# An antibody Fv against a GCN5-related N-acetyltransferase

The target, a GCN5-related N-acetyltransferase from Methyloversatilis universalis: MPPQPLHIRPAIADDAADITRLVNTAYRPQAGEEGWTHESALIRGARTDPAAVAALIASSGDHAVLLTGLLDDALVACVRIEADADGAHIGMLAVTPARQTGGLGRQMLQAAEDWARTRFGATVALLTVIGERTELKAFYLRRGYRDCGRRLPYPADGRSGQPLRGTLDLHLLEKDLAERA

The starting Fv: VH: EVQLVESGAEVKKPGASVKVSCKASGYTFTDYTMHWVRQAPGQRLEWMGWIQPYSGRTKYSQKFQDRVTITRDTSASTAYMELSSLRSEDTAIYYCARREYFPSPNFFLPYSSTMAYWGQGTLVTVSS VL: QSALTQPASVSGSPGQSITISCTGTSSDKVDINKVSWFQQHPGKAPKLMLYDVSTRPSGVSSRFSGSKSGNTASLTISGLQAEDEADYYCSSLGSGNTMVFGGGTKLTVL

Structure prediction before any mutation:
């Protein structure tokens, strides 16, 4: 049977619980549920919670959006975009572990880049990746991102989990968004 | 200690150009975006643009984009703002300002940024 | 005309509270959630007082607080003191990764 097309739309308030589950499963799965994007070896605790996701959905507008990807009405992917003075930040890219090898991550990333360029007017996309997550970093490099050399400490406030080792660095990656002259 | 030291005051004729420097110390120069902001006498602050010193990427205010060039010399930890085709209304104090990254209550971006450290300002006077 | 609108002036007596508004317009796509406030005394560089609407950096008095409602951010100064007399600017994100400043508010302490 041919695969169903991925349907991408902005999240709505009713999506908050499903997105929370998706993000936590993709990033901090239980044993035996791991996909290649997980970080349970590096960080203990949940990646997010329903109140945080609901706040992100509610803050969407001219400078931020949370996109969902659906197959047969099932929420299988998401990505967050927020613009600031530096550019459009792309993150919380999550694909359900069972489907992480099927190109859905690439499709969601492309949709986020298109939204950043056409809706937010951004000329650069920015993202961070934990440096030890070499497979995830390689994924972004294959998608045209480059390591800009900047490093940021992983947040110490516990809202996105607790690092298992003393310090973790976020590697900042950037990609020029094509401008049609 | 983070310090931003700007070049000295300048007097220019209409039609000339001026290049203001901002020497940074006390931090890794390439890690932080540098803004340029001006203020004519008795007037409001005006954002002119920014540079990311590692990449050299710039963004300019639409008002200034045809006349301003922001550059840097990473080996000297110095940012530059050049304004061409000067007019009398370009008489102003020109500030460099370093973006700072603060912990954020935002549930997505762990840091927010704003212009936290400012140079002392450079007076540029344009008169015939 | 600025994408962020501030009153031109505000005044108060020592000990009072005053509020300075900063209103964006939807047509200019200013991000009211990223408002910073700067204090500027005559002849001095601006000083950061608040960021992210309401967060004080280290060293700023708790007499300075911030809030937002709708598309308006507000700076409140309680227990007004003579040294609070200054110009106050809001700033935030504009479209296309630009920055904007409000027109500024002159605070006079009577």
């Amino acid at each position: 049977m041919p695969p169903q097309p991925l349907h991408i739309r902005p999240a709505i308030a009713d999506d908050a619980a499903d997105i929370t589950r998706l993000v936590n499963t993709a990033y901090r799965p239980q044993a035996g549920e791991e996909g290649w994007t997980h970080e349970s070896a590096l960080i203990r605790g949940a990646r997010t919670d329903p109140a945080a996701v609901a706040a992100l959905i509610a803050s969407s507008g001219d400078h931020a959006v949370l996109l969902t990807g659906l197959l047969d009405d099932a929420l299988v992917a998401c990505v967050r975009i927020e613009a600031d003075a530096d550019g459009a930040h792309i993150g919380m890219l999550a694909v359900t572990p069972a489907r992480q090898t099927g190109g859905l991550g690439r499709q969601m990333l492309q949709a986020a880049e298109d939204w950043a360029r056409t809706r937010f007017g951004a000329t650069v996309a920015l993202l961070t990746v934990i440096g030890e997550r070499t497979e995830l970093k390689a994924f972004y490099l294959r998608r045209g991102y480059r390591d800009c050399g900047r490093r940021l400490p992983y947040p110490a406030d516990g809202r996105s989990g607790q690092p298992l080792r003393g310090t973790l660095d976020l590697h900042l990656l950037e990609k020029d968004l094509a401008e049609r002259a | 200690e983070v310090q931003l030291v700007e070049s000295g005051a300048e007097v220019k004729k209409p039609g000339a150009s001026v290049k203001v420097s901002c020497k940074a110390s006390g931090y890794t120069f390439t890690d932080y975006t540098m803004h340029w902001v001006r203020q004519a006498p008795g007037q409001r602050l005006e954002w002119m643009g920014w540079i990311q010193p590692y990449s050299g990427r710039t963004k300019y205010s639409q008002k200034f984009q045809d006349r301003v060039t922001i550059t840097r010399d990473t080996s000297a930890s110095t940012a530059y703002m050049e304004l061409s085709s000067l007019r009398s209304e370009d008489t102003a104090i020109y500030y460099c300002a370093r973006r700072e990254y603060f912990p954020s209550p935002n549930f997505f971006l762990p840091y927010s940024s704003t212009m936290a450290y400012w140079g002392q300002g450079t007076l540029v006077t344009v008169s015939s | 005309q600025s994408a962020l609108t501030q009153p031109a002036s505000v005044s108060g007596s020592p000990g009072q509270s005053i509020t300075i508004s900063c209103t964006g317009t939807s047509s200019d796509k200013v991000d009211i959630n990223k408002v910073s406030w700067f204090q500027q005394h005559p002849g001095k560089a601006p000083k950061l007082m608040l960021y992210d609407v309401s967060t004080r950096p280290s060293g700023v008095s708790s007499r300075f607080s911030g809030s937002k409602s709708g598309n308006t951010a507000s700076l409140t100064i309680s227990g007004l003191q003579a040294e609070d007399e200054a110009d106050y600017y809001c700033s935030s994100l504009g479209s296309g990764n630009t920055m904007v400043f409000g027109g500024g508010t002159k605070l006079t302490v009577l």

In the starting complex, the heavy-chain CDR-H3 loop lay across target L56, E82, H89 and L152, while both chains met the acidic target segment D84–A85–D86. All structures and outcomes here are model predictions, and none was measured. Numbering is sequential along each chain, and the template is the best design at the time of each trial.

## CDR-L3 and the acidic segment

Once light-chain L93V, N97T and M99L were made in trial 1, the predicted interaction with the target was strengthened. Light-chain N97 had hydrogen-bonded to the backbone of target D84 and G87; T97 instead formed a backbone-to-backbone bond with target F120 and packed against F120 and A122. The smaller V93 kept target H63 and D84, and L99 stayed on A85. The new anchor may have helped, though no change was tested alone. This design became the template.

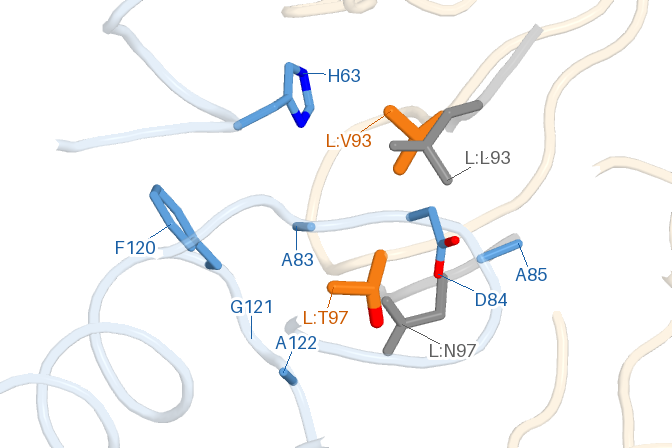
Light-chain N97T and L93V (old side chains gray, new orange) with target H63, D84, F120 and A122 (blue). Throughout, dashed lines are the polar contacts of just the one model drawn; some don't hold up in repeat predictions, and the text doesn't count them.

In trial 2, heavy-chain S113D with light-chain T98S was predicted to be unfavorable for binding. Heavy-chain S113 had hydrogen-bonded to target D84, whereas the aspartate put a negative charge beside both D84 and D86, probably causing repulsion. Light-chain position 98 had little contact to lose.

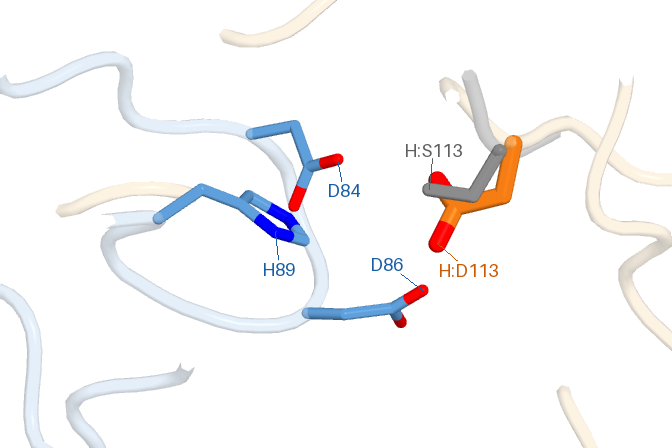
Heavy-chain S113D with target D84, D86 and H89.

## The tip of CDR-H3

With heavy-chain R99K and F108M and light-chain G94H in the sequence, trial 3 had far lower predicted affinity. Heavy-chain F108 had packed against target L56, R80, E82, G91 and M92. Methionine kept L56 and M92 but shifted toward R47 and T48. Heavy-chain K99 retained only the D86 salt bridge, where arginine had also bridged target D84. Either loss could have mattered; light-chain position 94 only grazed the target before and after.

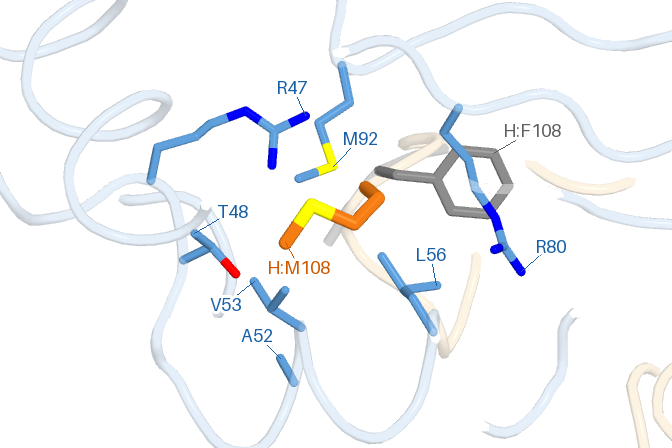
Heavy-chain F108M with target R47, T48, L56, R80 and M92.

The modelled affinity conferred by heavy-chain D31E and F108Q with light-chain G94L, in trial 4, trailed the template's. Heavy-chain Q108 hydrogen-bonded to target R47 and T48 but, like methionine, left R80, E82 and G91. This suggested that the pocket preferred a broad, flat ring. Heavy-chain E31 added contact with target R150, and light-chain L94 stayed marginal.

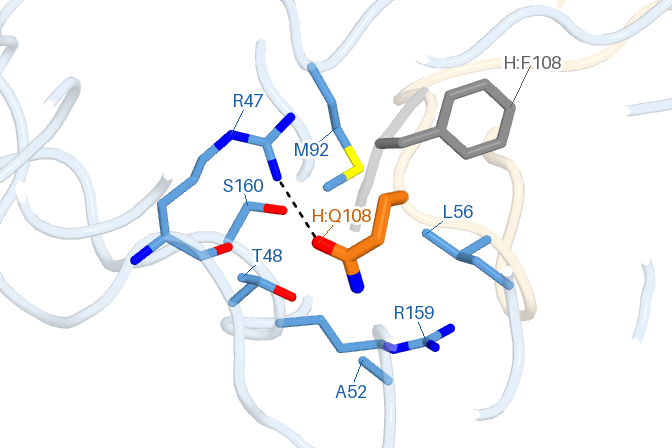
Heavy-chain F108Q with target R47, T48, L56 and M92.

After heavy-chain F107M and Y111Q in trial 5, the complex was expected to form less readily. Heavy-chain M107 traded packing on target A52 and R159 for P155. Heavy-chain Q111 kept target L152 but lost the tyrosine's contacts with H89 and T128. Removing two rings probably reduced nonpolar burial.

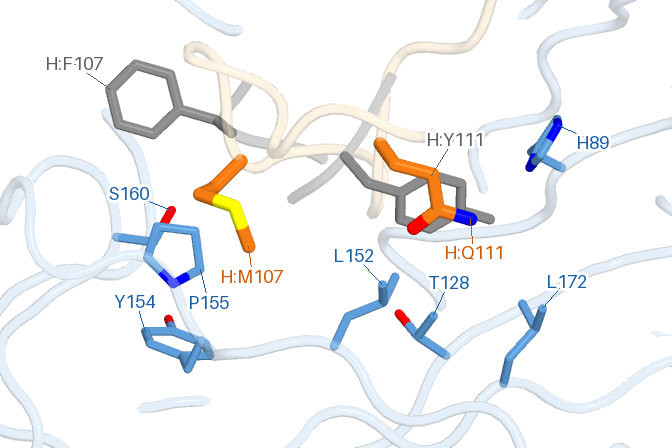
Heavy-chain F107M and Y111Q with target H89, T128, L152 and P155.

## Around target D86 and R150

Heavy-chain D31E and Q52K rendered the binder stickier in the predictions for trial 6. The longer heavy-chain E31 packed on target R150 as well as G149. Heavy-chain K52 exchanged glutamine's hydrogen bond to target E174 for one to the D86 backbone, and packed on V124. Extra reach and charges suited to their surroundings plausibly helped. Both changes entered the template.

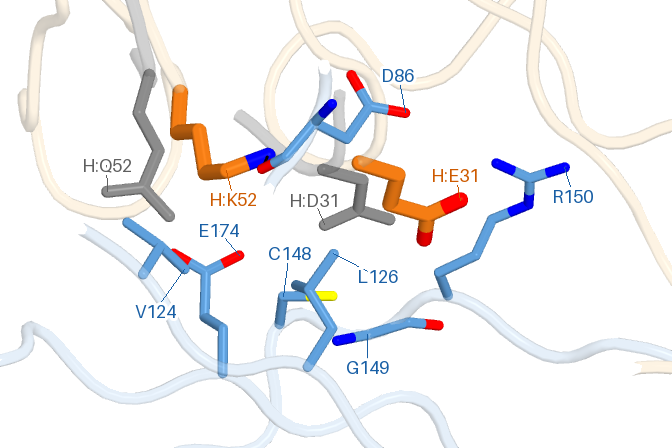
Heavy-chain Q52K and D31E with target D86, V124, G149, R150 and E174.

Once heavy-chain K52S and R99Y were made in trial 7, the modelled interaction was undermined. The short heavy-chain S52 no longer reached target D86 or V124. Heavy-chain Y99 hydrogen-bonded to target D84 but could not replace arginine's salt bridge with D86. Losing two positive charges near an acidic patch was a likely cost.

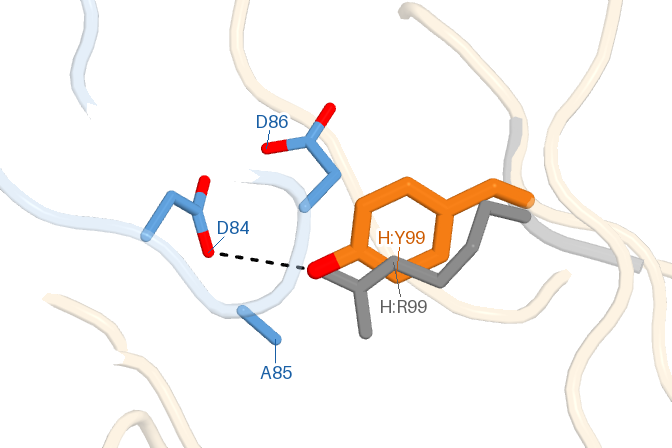
Heavy-chain R99Y with target D84, A85 and D86.

In trial 8, heavy-chain E31D, K52Q and Y101R were together unfavorable for predicted binding. The first two undid trial 6, loosening contact with target R150 and dropping the bond to the D86 backbone. Heavy-chain Y101 had packed on target H89, R150, L152 and L172; arginine kept the leucines but brought a like charge near R150. The reversions alone might have explained the decline.

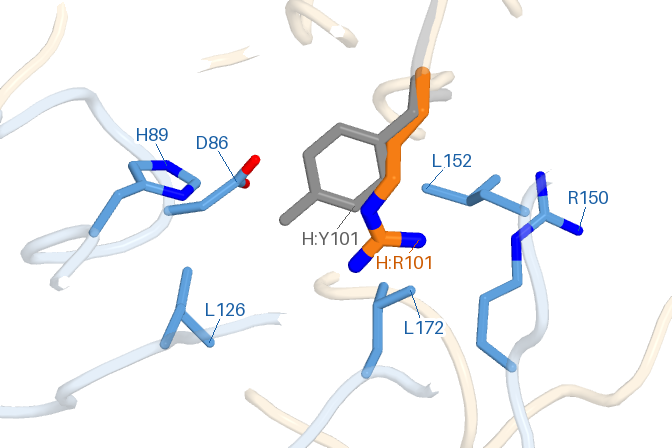
Heavy-chain Y101R with target H89, R150, L152 and L172.

## The surface around target L152

With heavy-chain P110L and Y111I in place, trial 9 left predicted affinity about unchanged. Heavy-chain L110 added target Y154 and L170 to proline's contact with P155. Heavy-chain I111 lost the hydrogen bond to the target P153 backbone but packed on H89, T128 and L152. Nonpolar bulk apparently sufficed here, and the template was kept.

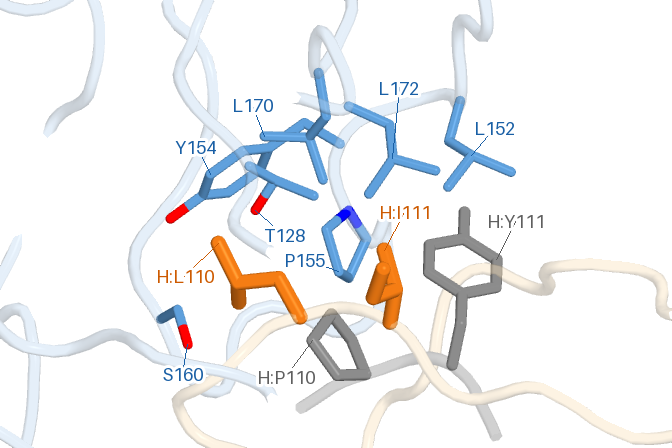
Heavy-chain Y111I and P110L with target T128, L152, Y154, P155 and L170.

The computed affinity of trial 10, carrying heavy-chain K52P and Y101Q with light-chain L99D, fell short of the template's. Heavy-chain P52 made no lasting contact, and Q101 only skimmed the target surface that tyrosine had covered. Light-chain D99 largely lost leucine's packing on target A85. With three contacts weakened, no single cause stood out.

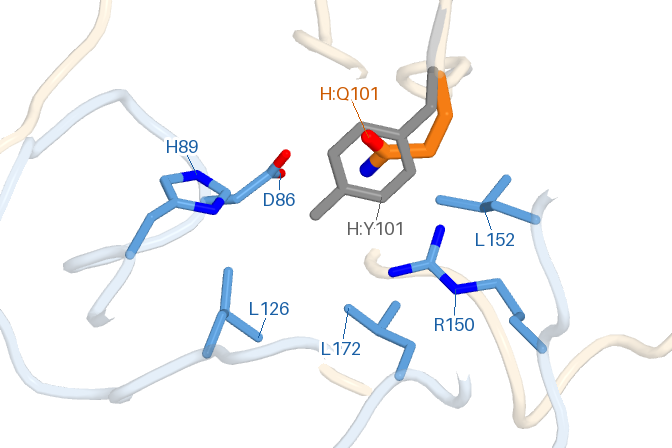
Heavy-chain Y101Q with target D86, R150, L152 and L172.

## CDR-H1 and CDR-H2

After heavy-chain T33K and W50L in trial 11, the complex was expected to form about as readily as before. Both positions lost hydrogen bonds, to target D86 and the A85 backbone respectively, although heavy-chain K33 still packed on D86. Heavy-chain K52 switched from the target D86 backbone to a salt bridge with D176, perhaps compensating. The template stayed.

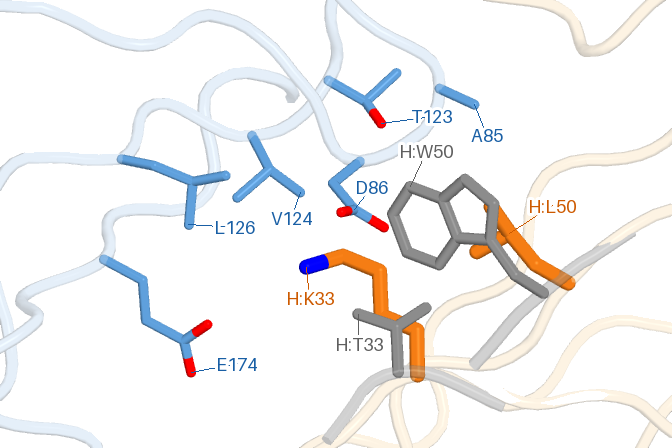
Heavy-chain T33K and W50L with target A85, D86 and V124.

Heavy-chain Y54A with light-chain G96N left the modelled binder of trial 12 about as sticky as the template. Alanine gave up the tyrosine's packing on target R146 and C148, while light-chain N96 settled against target G121. Either the ring contributed little or the new contact offset it. Neither change was kept.

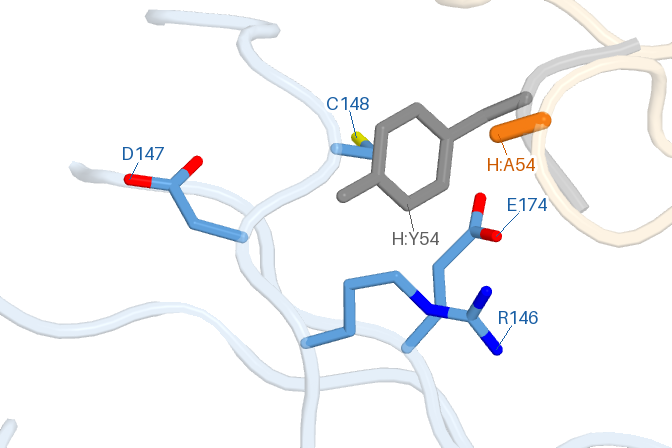
Heavy-chain Y54A with target R146 and C148.

## CDR-H3 and the light-chain loops

Once heavy-chain E31D and Y101Q and light-chain K34Y were made in trial 13, the predicted interaction weakened. Heavy-chain Q101 retained only target R150, and D31 held R150 but lost G149. Light-chain K34 had rested on target D84, whereas tyrosine merely brushed E82. Removing a positive charge from this acidic area may have contributed.

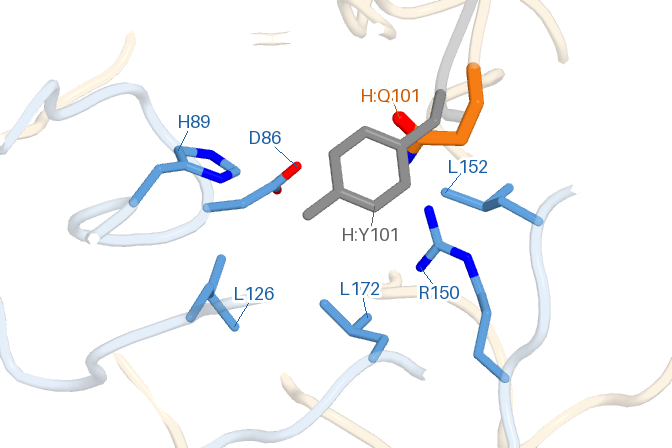
Heavy-chain Y101Q with target H89, R150, L152 and L172.

In trial 14, heavy-chain N106K with light-chain D28K and L99K was roughly neutral for predicted binding. Heavy-chain K106 lost asparagine's hydrogen bond to target E82. Light-chain K28 removed a like-charge pairing with target D62, and light-chain K99 still packed on A85. Gain and loss may have cancelled, and the template stood.

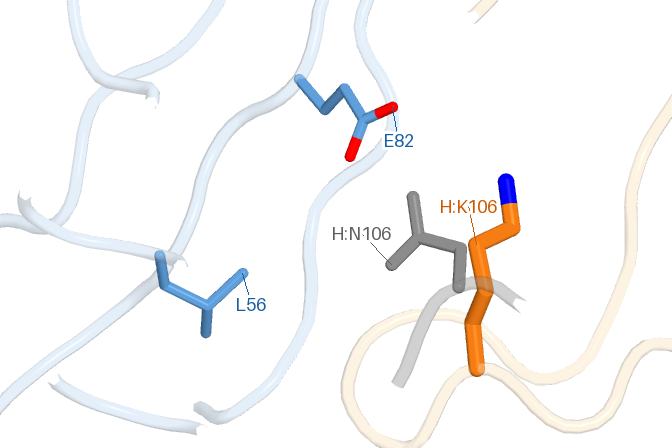
Heavy-chain N106K with target L56 and E82.

With heavy-chain E100K and Y101Q in the sequence, expected affinity in trial 15 was essentially unchanged. Heavy-chain K100 lost glutamate's salt bridge with target R150, while Q101 hydrogen-bonded to R150 and kept L152. The contacts did not fully explain this tolerance, but it argued against blaming Y101Q alone for earlier declines.

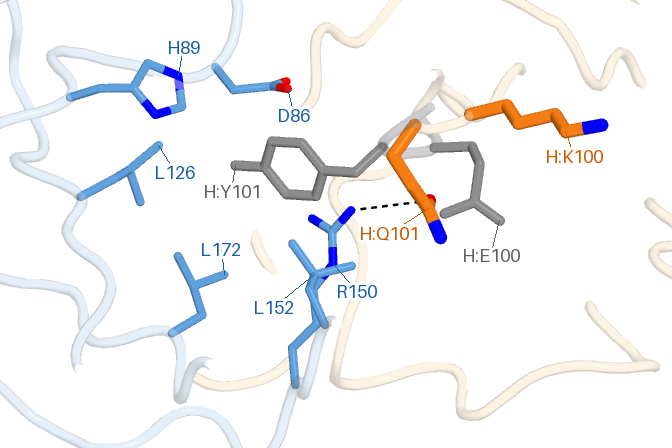
Heavy-chain Y101Q and E100K with target R150, L152 and L172.

## What the target wants

The best design came from trial 6 and carried heavy-chain D31E and Q52K with light-chain L93V, N97T and M99L. It was predicted to bind far better than the starting Fv, with a confidently modelled interface.

Its sequence: VH: EVQLVESGAEVKKPGASVKVSCKASGYTFTEYTMHWVRQAPGQRLEWMGWIKPYSGRTKYSQKFQDRVTITRDTSASTAYMELSSLRSEDTAIYYCARREYFPSPNFFLPYSSTMAYWGQGTLVTVSS VL: QSALTQPASVSGSPGQSITISCTGTSSDKVDINKVSWFQQHPGKAPKLMLYDVSTRPSGVSSRFSGSKSGNTASLTISGLQAEDEADYYCSSVGSGTTLVFGGGTKLTVL

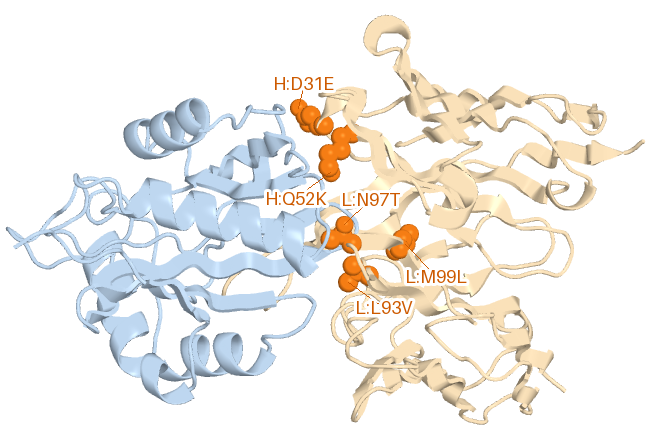
The final complex, target pale blue and binder pale orange, with side chains that differ from the start as orange spheres.

Changes always came in groups, so preferences at single positions are inferences. The predictions favored phenylalanine at heavy-chain 108, in the pocket lined by target L56, R80, G91 and M92, with F107 beside it and nonpolar bulk at heavy-chain 110 and 111 over target P155 and L152. Around target D84 and D86, they favored positive or hydrogen-bonding partners: heavy-chain K52, R99 and S113, and light-chain K34. Heavy-chain E31 and Y101 suited target R150, though the tyrosine was replaceable in one setting. Light-chain V93, T97 and L99 together covered target H63, F120 and A85.

Heavy-chain positions 33, 50, 54, 100 and 106 appeared more forgiving. The predictions argued against adding negative charge beside target D84 and D86, removing the positive charges facing them, or replacing the phenylalanines at the CDR-H3 tip with flexible side chains.